The target is a DUF4065 domain-containing protein from Spiroplasma.

Target sequence: MNLENLKGLCKEIIKFYEEEQKNENILEEDIEKISNLRIQKLLFFIYGFYWKEKKEEIIPIVFEAWQHGPVIKELYNFIINNLDNSNMKRNNEIDFKWFKDAKTPKYDKNLLNKILKYLSQFSTIRLVNASHKTEPWLFTENSNVIDNKEIKKWFEKDVPTIK

Starting minibinder: MSPEARRLWEEFKARQRPKRREYLRDDDALYAEAEARRRARGGDSSEEEEEEEEDEIIDALVEREAPNDPQLEADLALMYRLFREDLQ

In silico complex, binder last:
């Protein structure tokens, strides 16, 4: 997994999240910034839906099964280190400046934007609960790495209801 | 898109919009309570105490959202259906 490519992807997700609100005429001072918890959940579902549609990874990512759903440990630590340097809470708002200089990896931009258009309408807690219902998270012991083959297998089914 | 699917999606968005903003705002009741406890302690918390407080808040929100609610799976299926139609 390449952290710089992941930061570049995060840059695009954060930009989408903030621009969507501007397009809804929310004042700059009222724009909600994305949290650490929320971006971790979004990345998991982006990875899965992108794989389902393209049969290729948006980028290589390593997820671990944590209490509140899948987490990318390296990204979590990067965000926490920046929050600690700013004396901010762990699940507080991500500052775009931490990501702005990362190079954006190559991916299907239209596909990502369509995923985000619908996925971003879920609350963070609904995304946590949705992630808890996925077999890759359910069947991985707490704090262990989630097998990406299991993520790909689960999202290849007709999500969420194979049955 | 069928008119029913569009209606259900608009209803979903209306249910989610307040919850999207509640989680990380100071006026969220659970966050306001945690913040009041922190201020009563003088605002000086250890890293371990902050982790426990955040975990407690998230656990309470998870319980409030009723994690076994069958509507969650229906909302995901609807989202995926609409996403696929939009790709066409």
């Amino acid at each position: 997994m390449n952290l710089e490519n992941l930061k570049g992807l995060c840059k695009e997700i954060i930009k989408f999240y903030e621009e969507e609100q501007k397009n809804e005429n929310i004042l700059e001072e009222d724009i909600e910034k994305i949290s650490n918890l929320r971006i971790q959940k979004l990345l998991f579902f982006i990875y899965g839906f992108y794989w389902k549609e393209k049969k290729e990874e948006i980028i290589p990512i390593v997820f671990e099964a944590w209490q509140h759903g899948p987490v990318i440990k390296e990204l979590y630590n990067f965000i926490i280190n920046n929050l600690d340097n700013s004396n901010m809470k762990r699940n507080n708002e991500i500052d775009f400046k931490w990501f702005k200089d990362a190079k954006t990896p190559k991916y299907d931009k239209n596909l990502l934007n369509k995923i985000l258009k619908y996925l971003s309408q879920f609350s963070t807690i609904r995304l946590v609960n949705a992630s808890h219902k996925t077999e890759p998270w359910l069947f991985t012991e707490n704090s262990n790495v989630i097998d990406n083959k299991e993520i790909k297998k689960w999202f290849e089914k007709d999500v969420p209801t194979i049955k | 898109m069928s008119p029913e699917a569009r209606r259900l999606w608009e209803e979903f968005k209306a249910r989610q919009r307040p919850k999207r903003r509640e989680y990380l705002r100071d006026d969220d009741a659970l966050y306001a309570e945690a913040e009041a406890r922190r201020r009563a302690r003088g605002g000086d918390s250890s890293e371990e105490e902050e982790e426990e407080e955040e975990d407690e808040i998230i656990d309470a929100l998870v319980e409030r959202e009723a994690p076994n609610d069958p509507q969650l799976e229906a909302d995901l299926a609807l989202m995926y259906r609409l996403f696929r139609e939009d790709l066409q």

All structures and outcomes here come from computation, and none from measurement.

## Mutant 1: E50L + D69L + E73I

Predicted binding is improved over the starting design. In helix 2, Leu50 reaches target Arg90, where glutamate had no steady partner. In helix 3, Leu69 trades a salt bridge to target Arg126 for packing on Lys133, while Ile73 shifts from Lys133 to target Ile162. Nonpolar packing may suit this edge, though no single mutation can be credited. This becomes the reference.

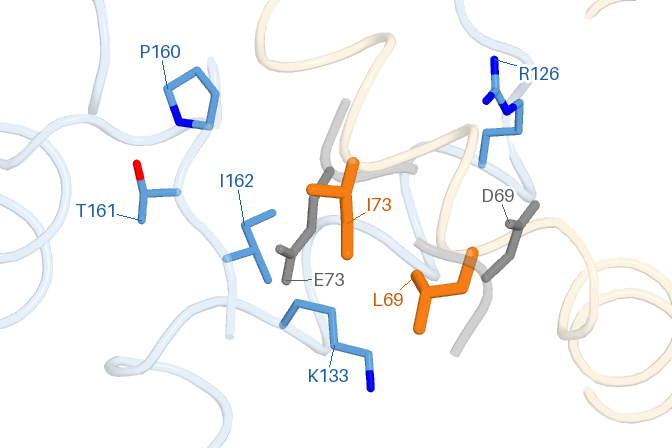
E73I and D69L near target Arg126, Lys133 and Ile162, with old side chains gray, new ones orange and target residues blue. Only one of the repeated predictions is pictured each time, with dashes for its possible hydrogen bonds; a bond that most other predictions lack is treated as absent in the text.

## Mutant 2: W9L + R20N + D59Y

Predicted binding is sharply reduced, and the complex cannot be placed reliably. In the reference, helix 1 rests Trp9 on target Tyr118 and Gln121 and pairs Arg20 with target Glu32. Asp59, in helix 2, hydrogen-bonds to target Gln67 and His68. Losing a broad ring, a salt bridge or a compact acceptor could each be responsible.

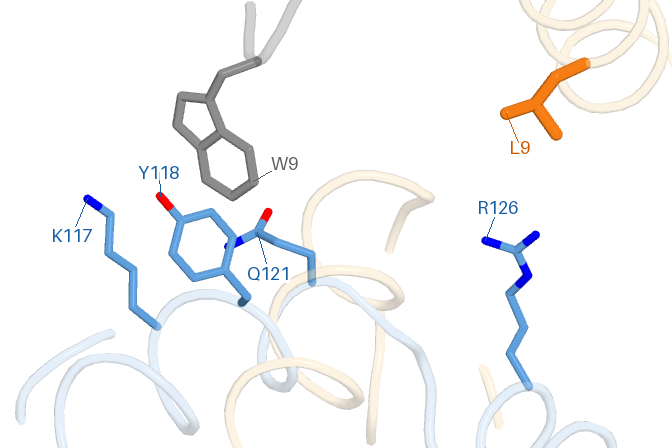
W9L laid onto the reference pose, near target Lys117, Tyr118 and Gln121.

## Mutant 3: D55N + D59S

This pair reduces predicted binding. Both sit in helix 2, facing a target loop. Asn55 replaces packing on target His68 with a backbone hydrogen bond, while the shorter Ser59 keeps the bond to Gln67 but loses His68. A looser hold on that loop may contribute.

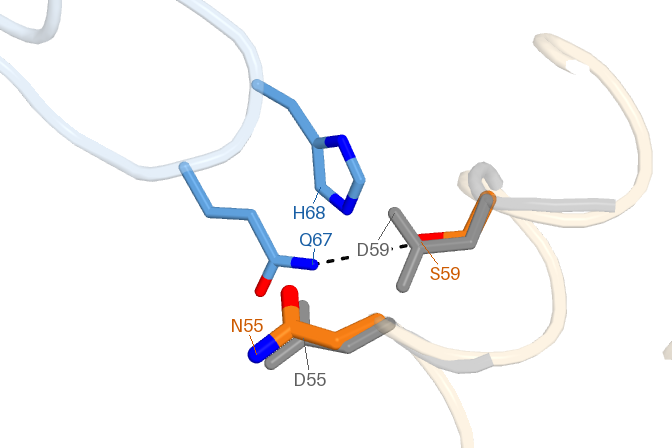
D59S and D55N beside target Gln67 and His68.

## Mutant 4: Q16N + E65K + L72R

Predicted binding is greatly reduced, with no dependable pose. The original residues, one from each helix, converge on one patch: Gln16 hydrogen-bonds to target Arg126, Glu65 lies on Ile125, and Leu72 packs against Phe122, Arg126, Asn129 and Ala130. Adding positive charges near the target arginine while shortening its partner is plausibly unfavorable.

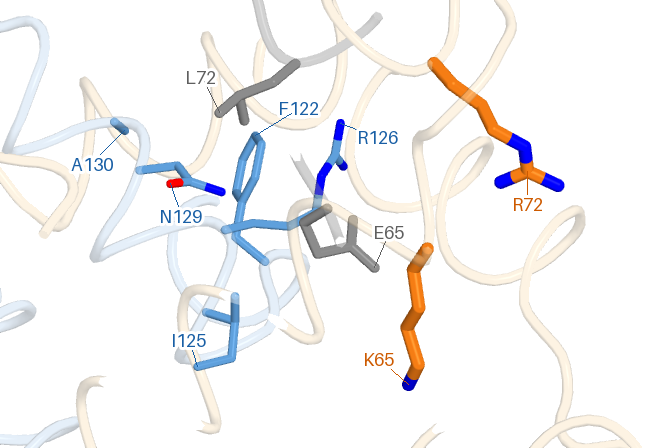
L72R and E65K laid onto the reference pose, near target Phe122, Ile125 and Arg126.

## Mutant 5: D55N + I58T

Here predicted binding is reduced. Asn55 still lies against target His68. A turn along helix 2, Ile58 touched both Leu37 and His68 of the target, whereas the smaller, more polar threonine reaches only His68. The lost packing might matter, but helix 1 also changes partners, clouding the cause.

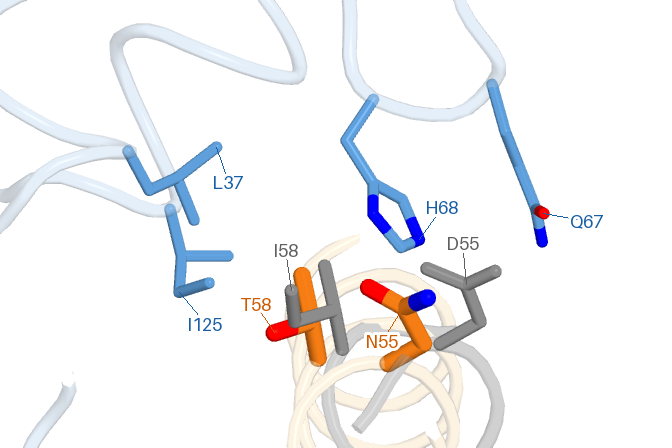
I58T and D55N near target Leu37 and His68.

## Mutant 6: E22Y + E47W + L82V

Together these reduce predicted binding. Glu22 in helix 1 had hydrogen bonds to target Glu32, Ser35 and Thr124; tyrosine instead packs on target Glu20, Gln21 and Ser120. Trp47 in helix 2 removes a like-charge encounter with target Asp84 but finds no lasting partner. Val82 in helix 3 retains target Tyr118. The lost polar network is one possible cause.

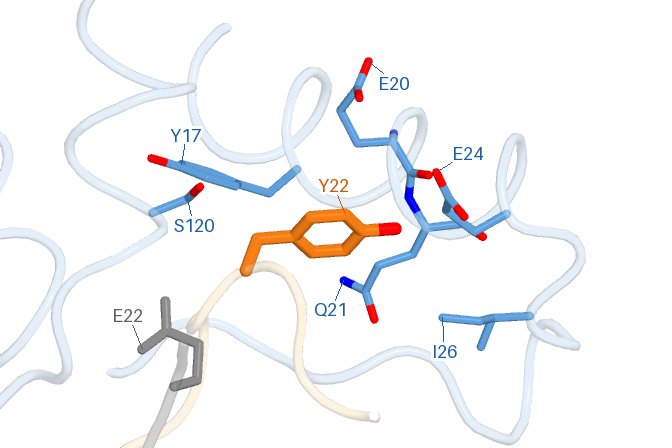
E22Y, with the old binder laid onto the new pose, near target Glu20, Gln21 and Ser120.

## Mutant 7: P18A + D55N

The result is improved predicted binding. Position 18 has no steady target contact before or after, and Asn55 packs on target His68 as aspartate did. Elsewhere, binder Lys13 gains a salt bridge to target Glu24, and binder Gln16 and Lys19 gain packing on Phe122 and Arg126, respectively.

Proline interrupts helical hydrogen bonding, so alanine may let helix 1 settle better. D55N also appeared in two weaker mutants, which points toward P18A without isolating it. Both mutations join the reference.

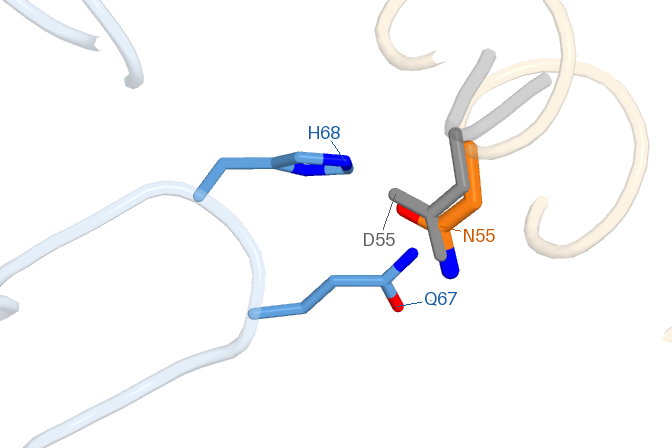
D55N beside target Gln67 and His68.

## Mutant 8: L72N + Y80F + L82M

These helix 3 mutations leave predicted binding much reduced, and the pose shifts. Asn72 hydrogen-bonds to target Arg126 but gives up Phe122, Asn129 and Ala130. Without its hydroxyl, Phe80 loses the bond to target Glu53, keeping Phe49 and moving toward Trp154, Phe155 and Pro160. Met82 only grazes target Tyr118. The new contacts apparently cannot replace the original fit.

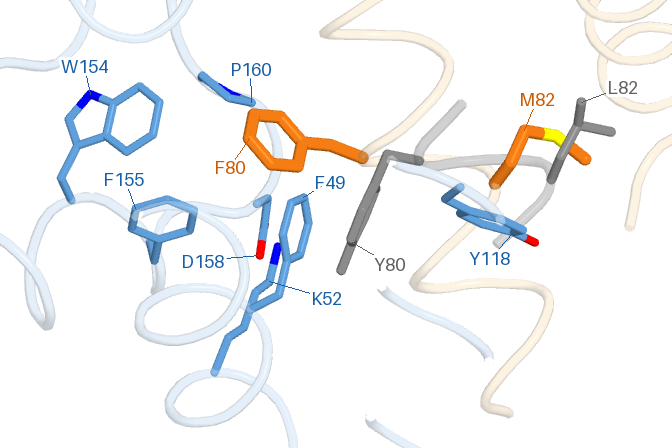
Y80F and L82M near target Phe49, Tyr118, Trp154, Phe155 and Pro160.

## Mutant 9: D27K + Y31R + I58T

Predicted binding is essentially unchanged, so the reference stays. In helix 1, Lys27 loses the salt bridge to target Arg90, and Arg31 puts a like charge where tyrosine packed on that arginine. Thr58 again loses target Leu37. These contacts may be dispensable, or offset by gains such as binder Arg21 pairing with target Glu29.

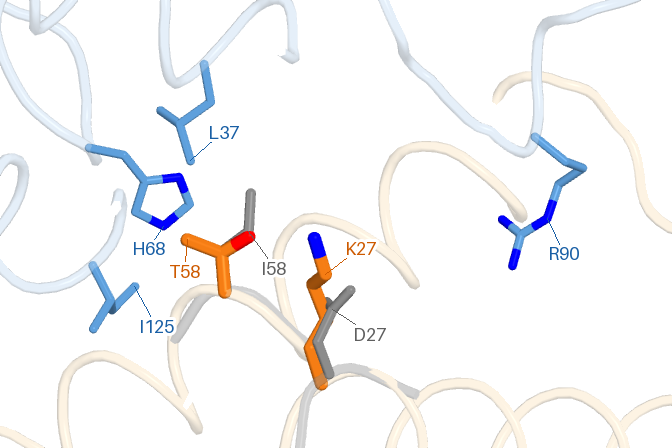
I58T and D27K near target Leu37, His68 and Arg90.

## Mutant 10: I58T + D59S

Again, predicted binding is about unchanged. Thr58 touches only target His68, while Ser59 this time keeps hydrogen bonds to both Gln67 and His68. Each mutation accompanied a loss on the previous reference, so their effects may depend on context. Neither is kept.

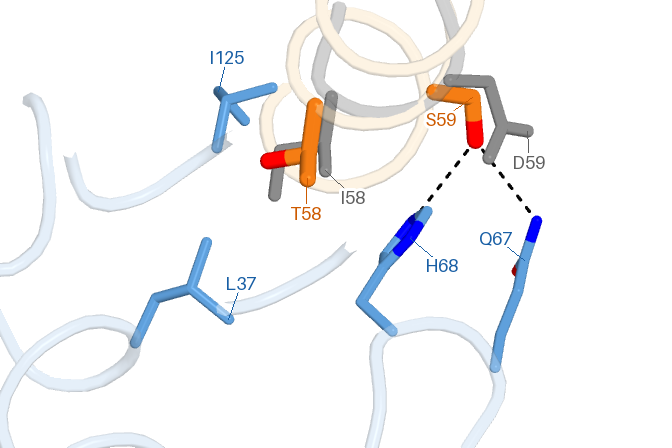
I58T and D59S near target Leu37, Gln67 and His68.

## Mutant 11: E51L + L82V

Predicted binding is reduced with this pair. Position 51 in helix 2 only brushes target Tyr76 either way. Val82 still meets target Tyr118, but valine is shorter and less comfortable in a helix than leucine, which could loosen the fit. Binder Trp9 and Gln16 also lose some packing.

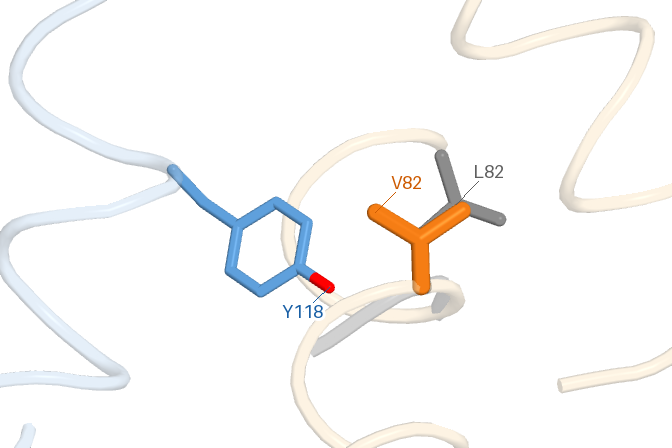
L82V beside target Tyr118.

## Mutant 12: Y23F + D27L

This helix 1 pair leaves predicted binding roughly unchanged and is not carried forward. Phe23 keeps tyrosine's packing on target Glu32, Ser123 and Ile125 and adds Thr124, suggesting the hydroxyl is unnecessary. Leu27 gives up the salt bridge to target Arg90, again at no evident cost.

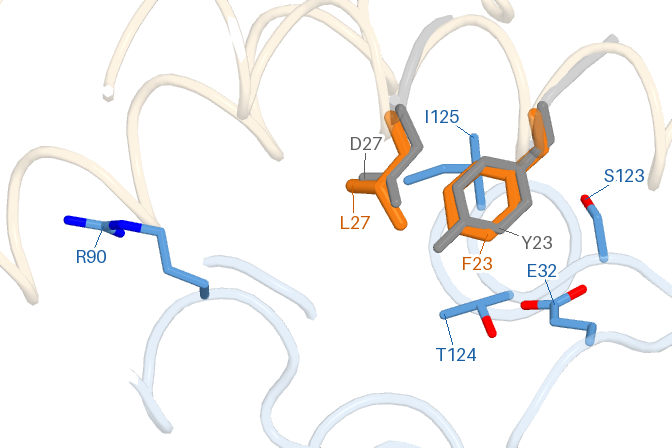
Y23F and D27L near target Glu32, Arg90, Ser123, Thr124 and Ile125.

## Mutant 13: G43N + M79F

Predicted binding stays effectively unchanged, as does the reference. Loop position 43 remains clear of the target. In helix 3, Phe79 meets the same target residues as methionine: Phe49, Tyr118, Leu119 and Phe122. This largely aromatic pocket seems to accept either large hydrophobic side chain.

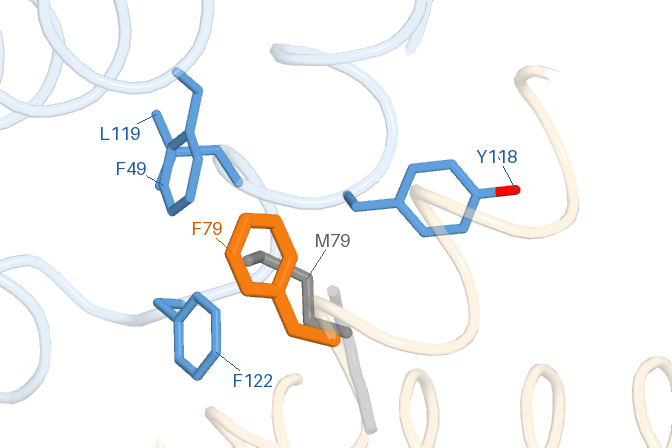
M79F among target Phe49, Tyr118, Leu119 and Phe122.

## Mutant 14: D59E + R84K

With these two, predicted binding is virtually unchanged. Glu59 preserves the hydrogen bonds to target Gln67 and His68 and adds packing on the histidine. Lys84 in helix 3 keeps the salt bridge to target Glu53 with less packing. Both conserve charge, which probably explains the tolerance; neither is retained.

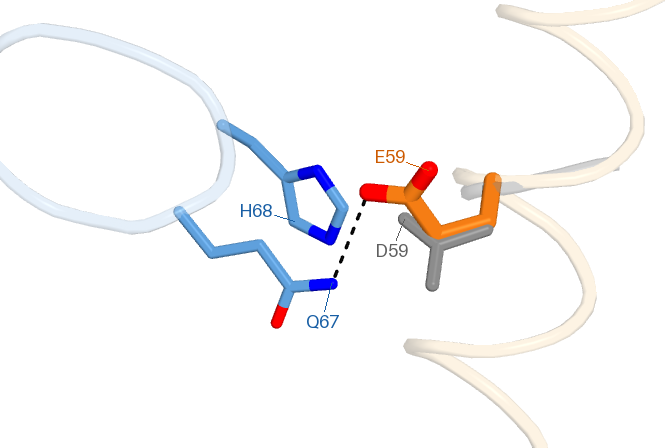
D59E beside target Gln67 and His68.

## Mutant 15: E47M + E53K + L72F

This combination shows reduced predicted binding. In helix 2, Met47 just brushes target Asn85, and binder position 53 stays out of contact. Phe72 keeps leucine's partners, target Phe122, Arg126, Asn129 and Ala130, but binder Glu65 and Asp75 lose packing on Arg126 and Phe122, respectively. The ring may crowd them, though the charge changes could also matter.

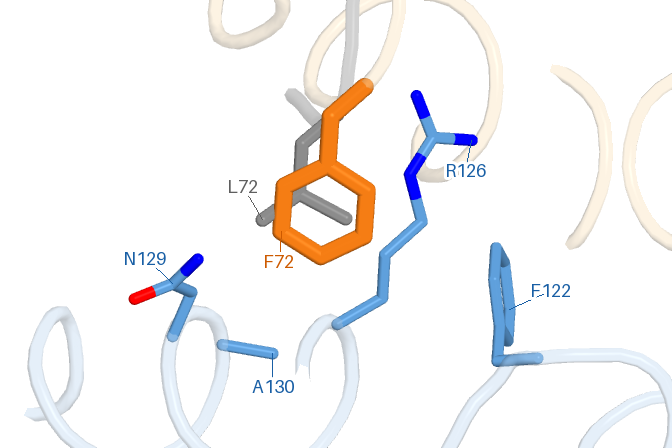
L72F among target Phe122, Arg126, Asn129 and Ala130.

## Mutant 16: R21Y + L50I

A large reduction in predicted binding follows. Tyr21 in helix 1 exchanges arginine's salt bridge with target Asp30 for packing on Ile26, and Ile50 loses leucine's faint touch on target Met88. Binder Trp9 and Lys13 also leave target Gln121. Arginine may help position helix 1 against this acidic stretch.

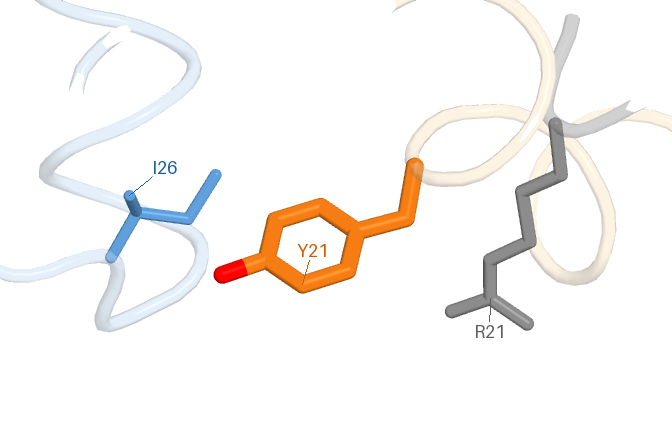
R21Y, with the old binder laid onto the new pose, beside target Ile26.

## Mutant 17: L50D + L82A

Predicted binding is strongly reduced. Asp50 no longer reaches target Met88. Ala82 still touches target Tyr118 and makes a backbone hydrogen bond to it, but offers the ring much less nonpolar surface. Binder Lys13 also loses target Glu24 and Gln121. The direct contact changes alone hardly explain so large a drop.

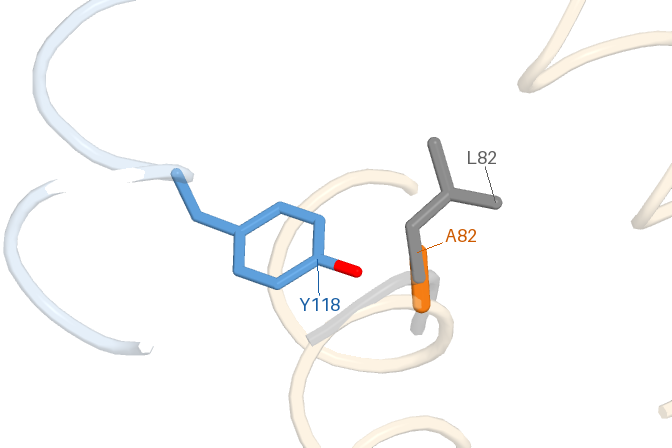
L82A beside target Tyr118.

## The resulting design

The best design is mutant 7, carrying P18A + E50L + D55N + D69L + E73I. Its predicted binding is greatly improved over the start, with a confidently modelled interface.

Final sequence: MSPEARRLWEEFKARQRAKRREYLRDDDALYAEAEARRRARGGDSSEEELEEEENEIIDALVEREAPNLPQLIADLALMYRLFREDLQ

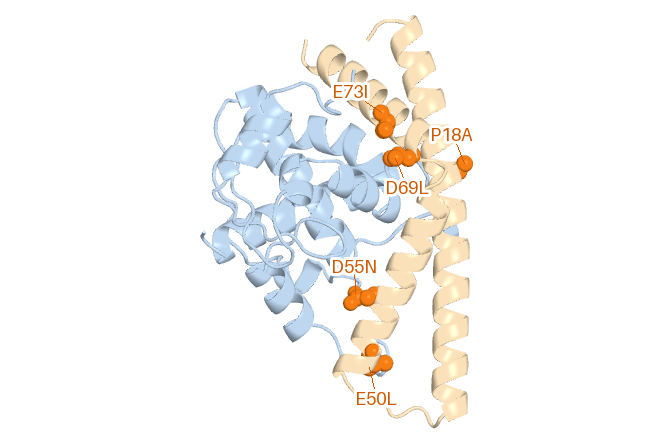
The final complex, with the target pale blue, the binder pale orange and side chains that differ from the start as orange spheres.

## What this target wants

The predictions favor a hydrophobic helix 3 face, with binder Leu72, Leu76, Met79, Tyr80, Leu82 and Phe83 covering the target surface around Phe49, Tyr118 and Phe122. Position 79 also accepts phenylalanine. Leucine looks preferable at 72 and 82, and at 50 despite its slight contact: every mutant replacing one of these fares worse, though always alongside other mutations.

Around that core, the model pairs binder Glu65 and Asp75 with target Arg126, Asp86 with target Lys114 and Lys117, and a basic residue at 84 with target Glu53. Helix 1 appears best with Trp9 against target Tyr118, Arg21 facing Asp30, an aromatic ring at 23 and alanine rather than proline at 18. Helix 2 is more forgiving on the final background, where aspartate, glutamate or serine at 59 can bond to target Gln67 and His68, and position 27 in helix 1 also tolerates change.

The predictions argue against adding positive charge near target Arg126, putting polar residues at binder position 72, or shrinking the side chain at 82.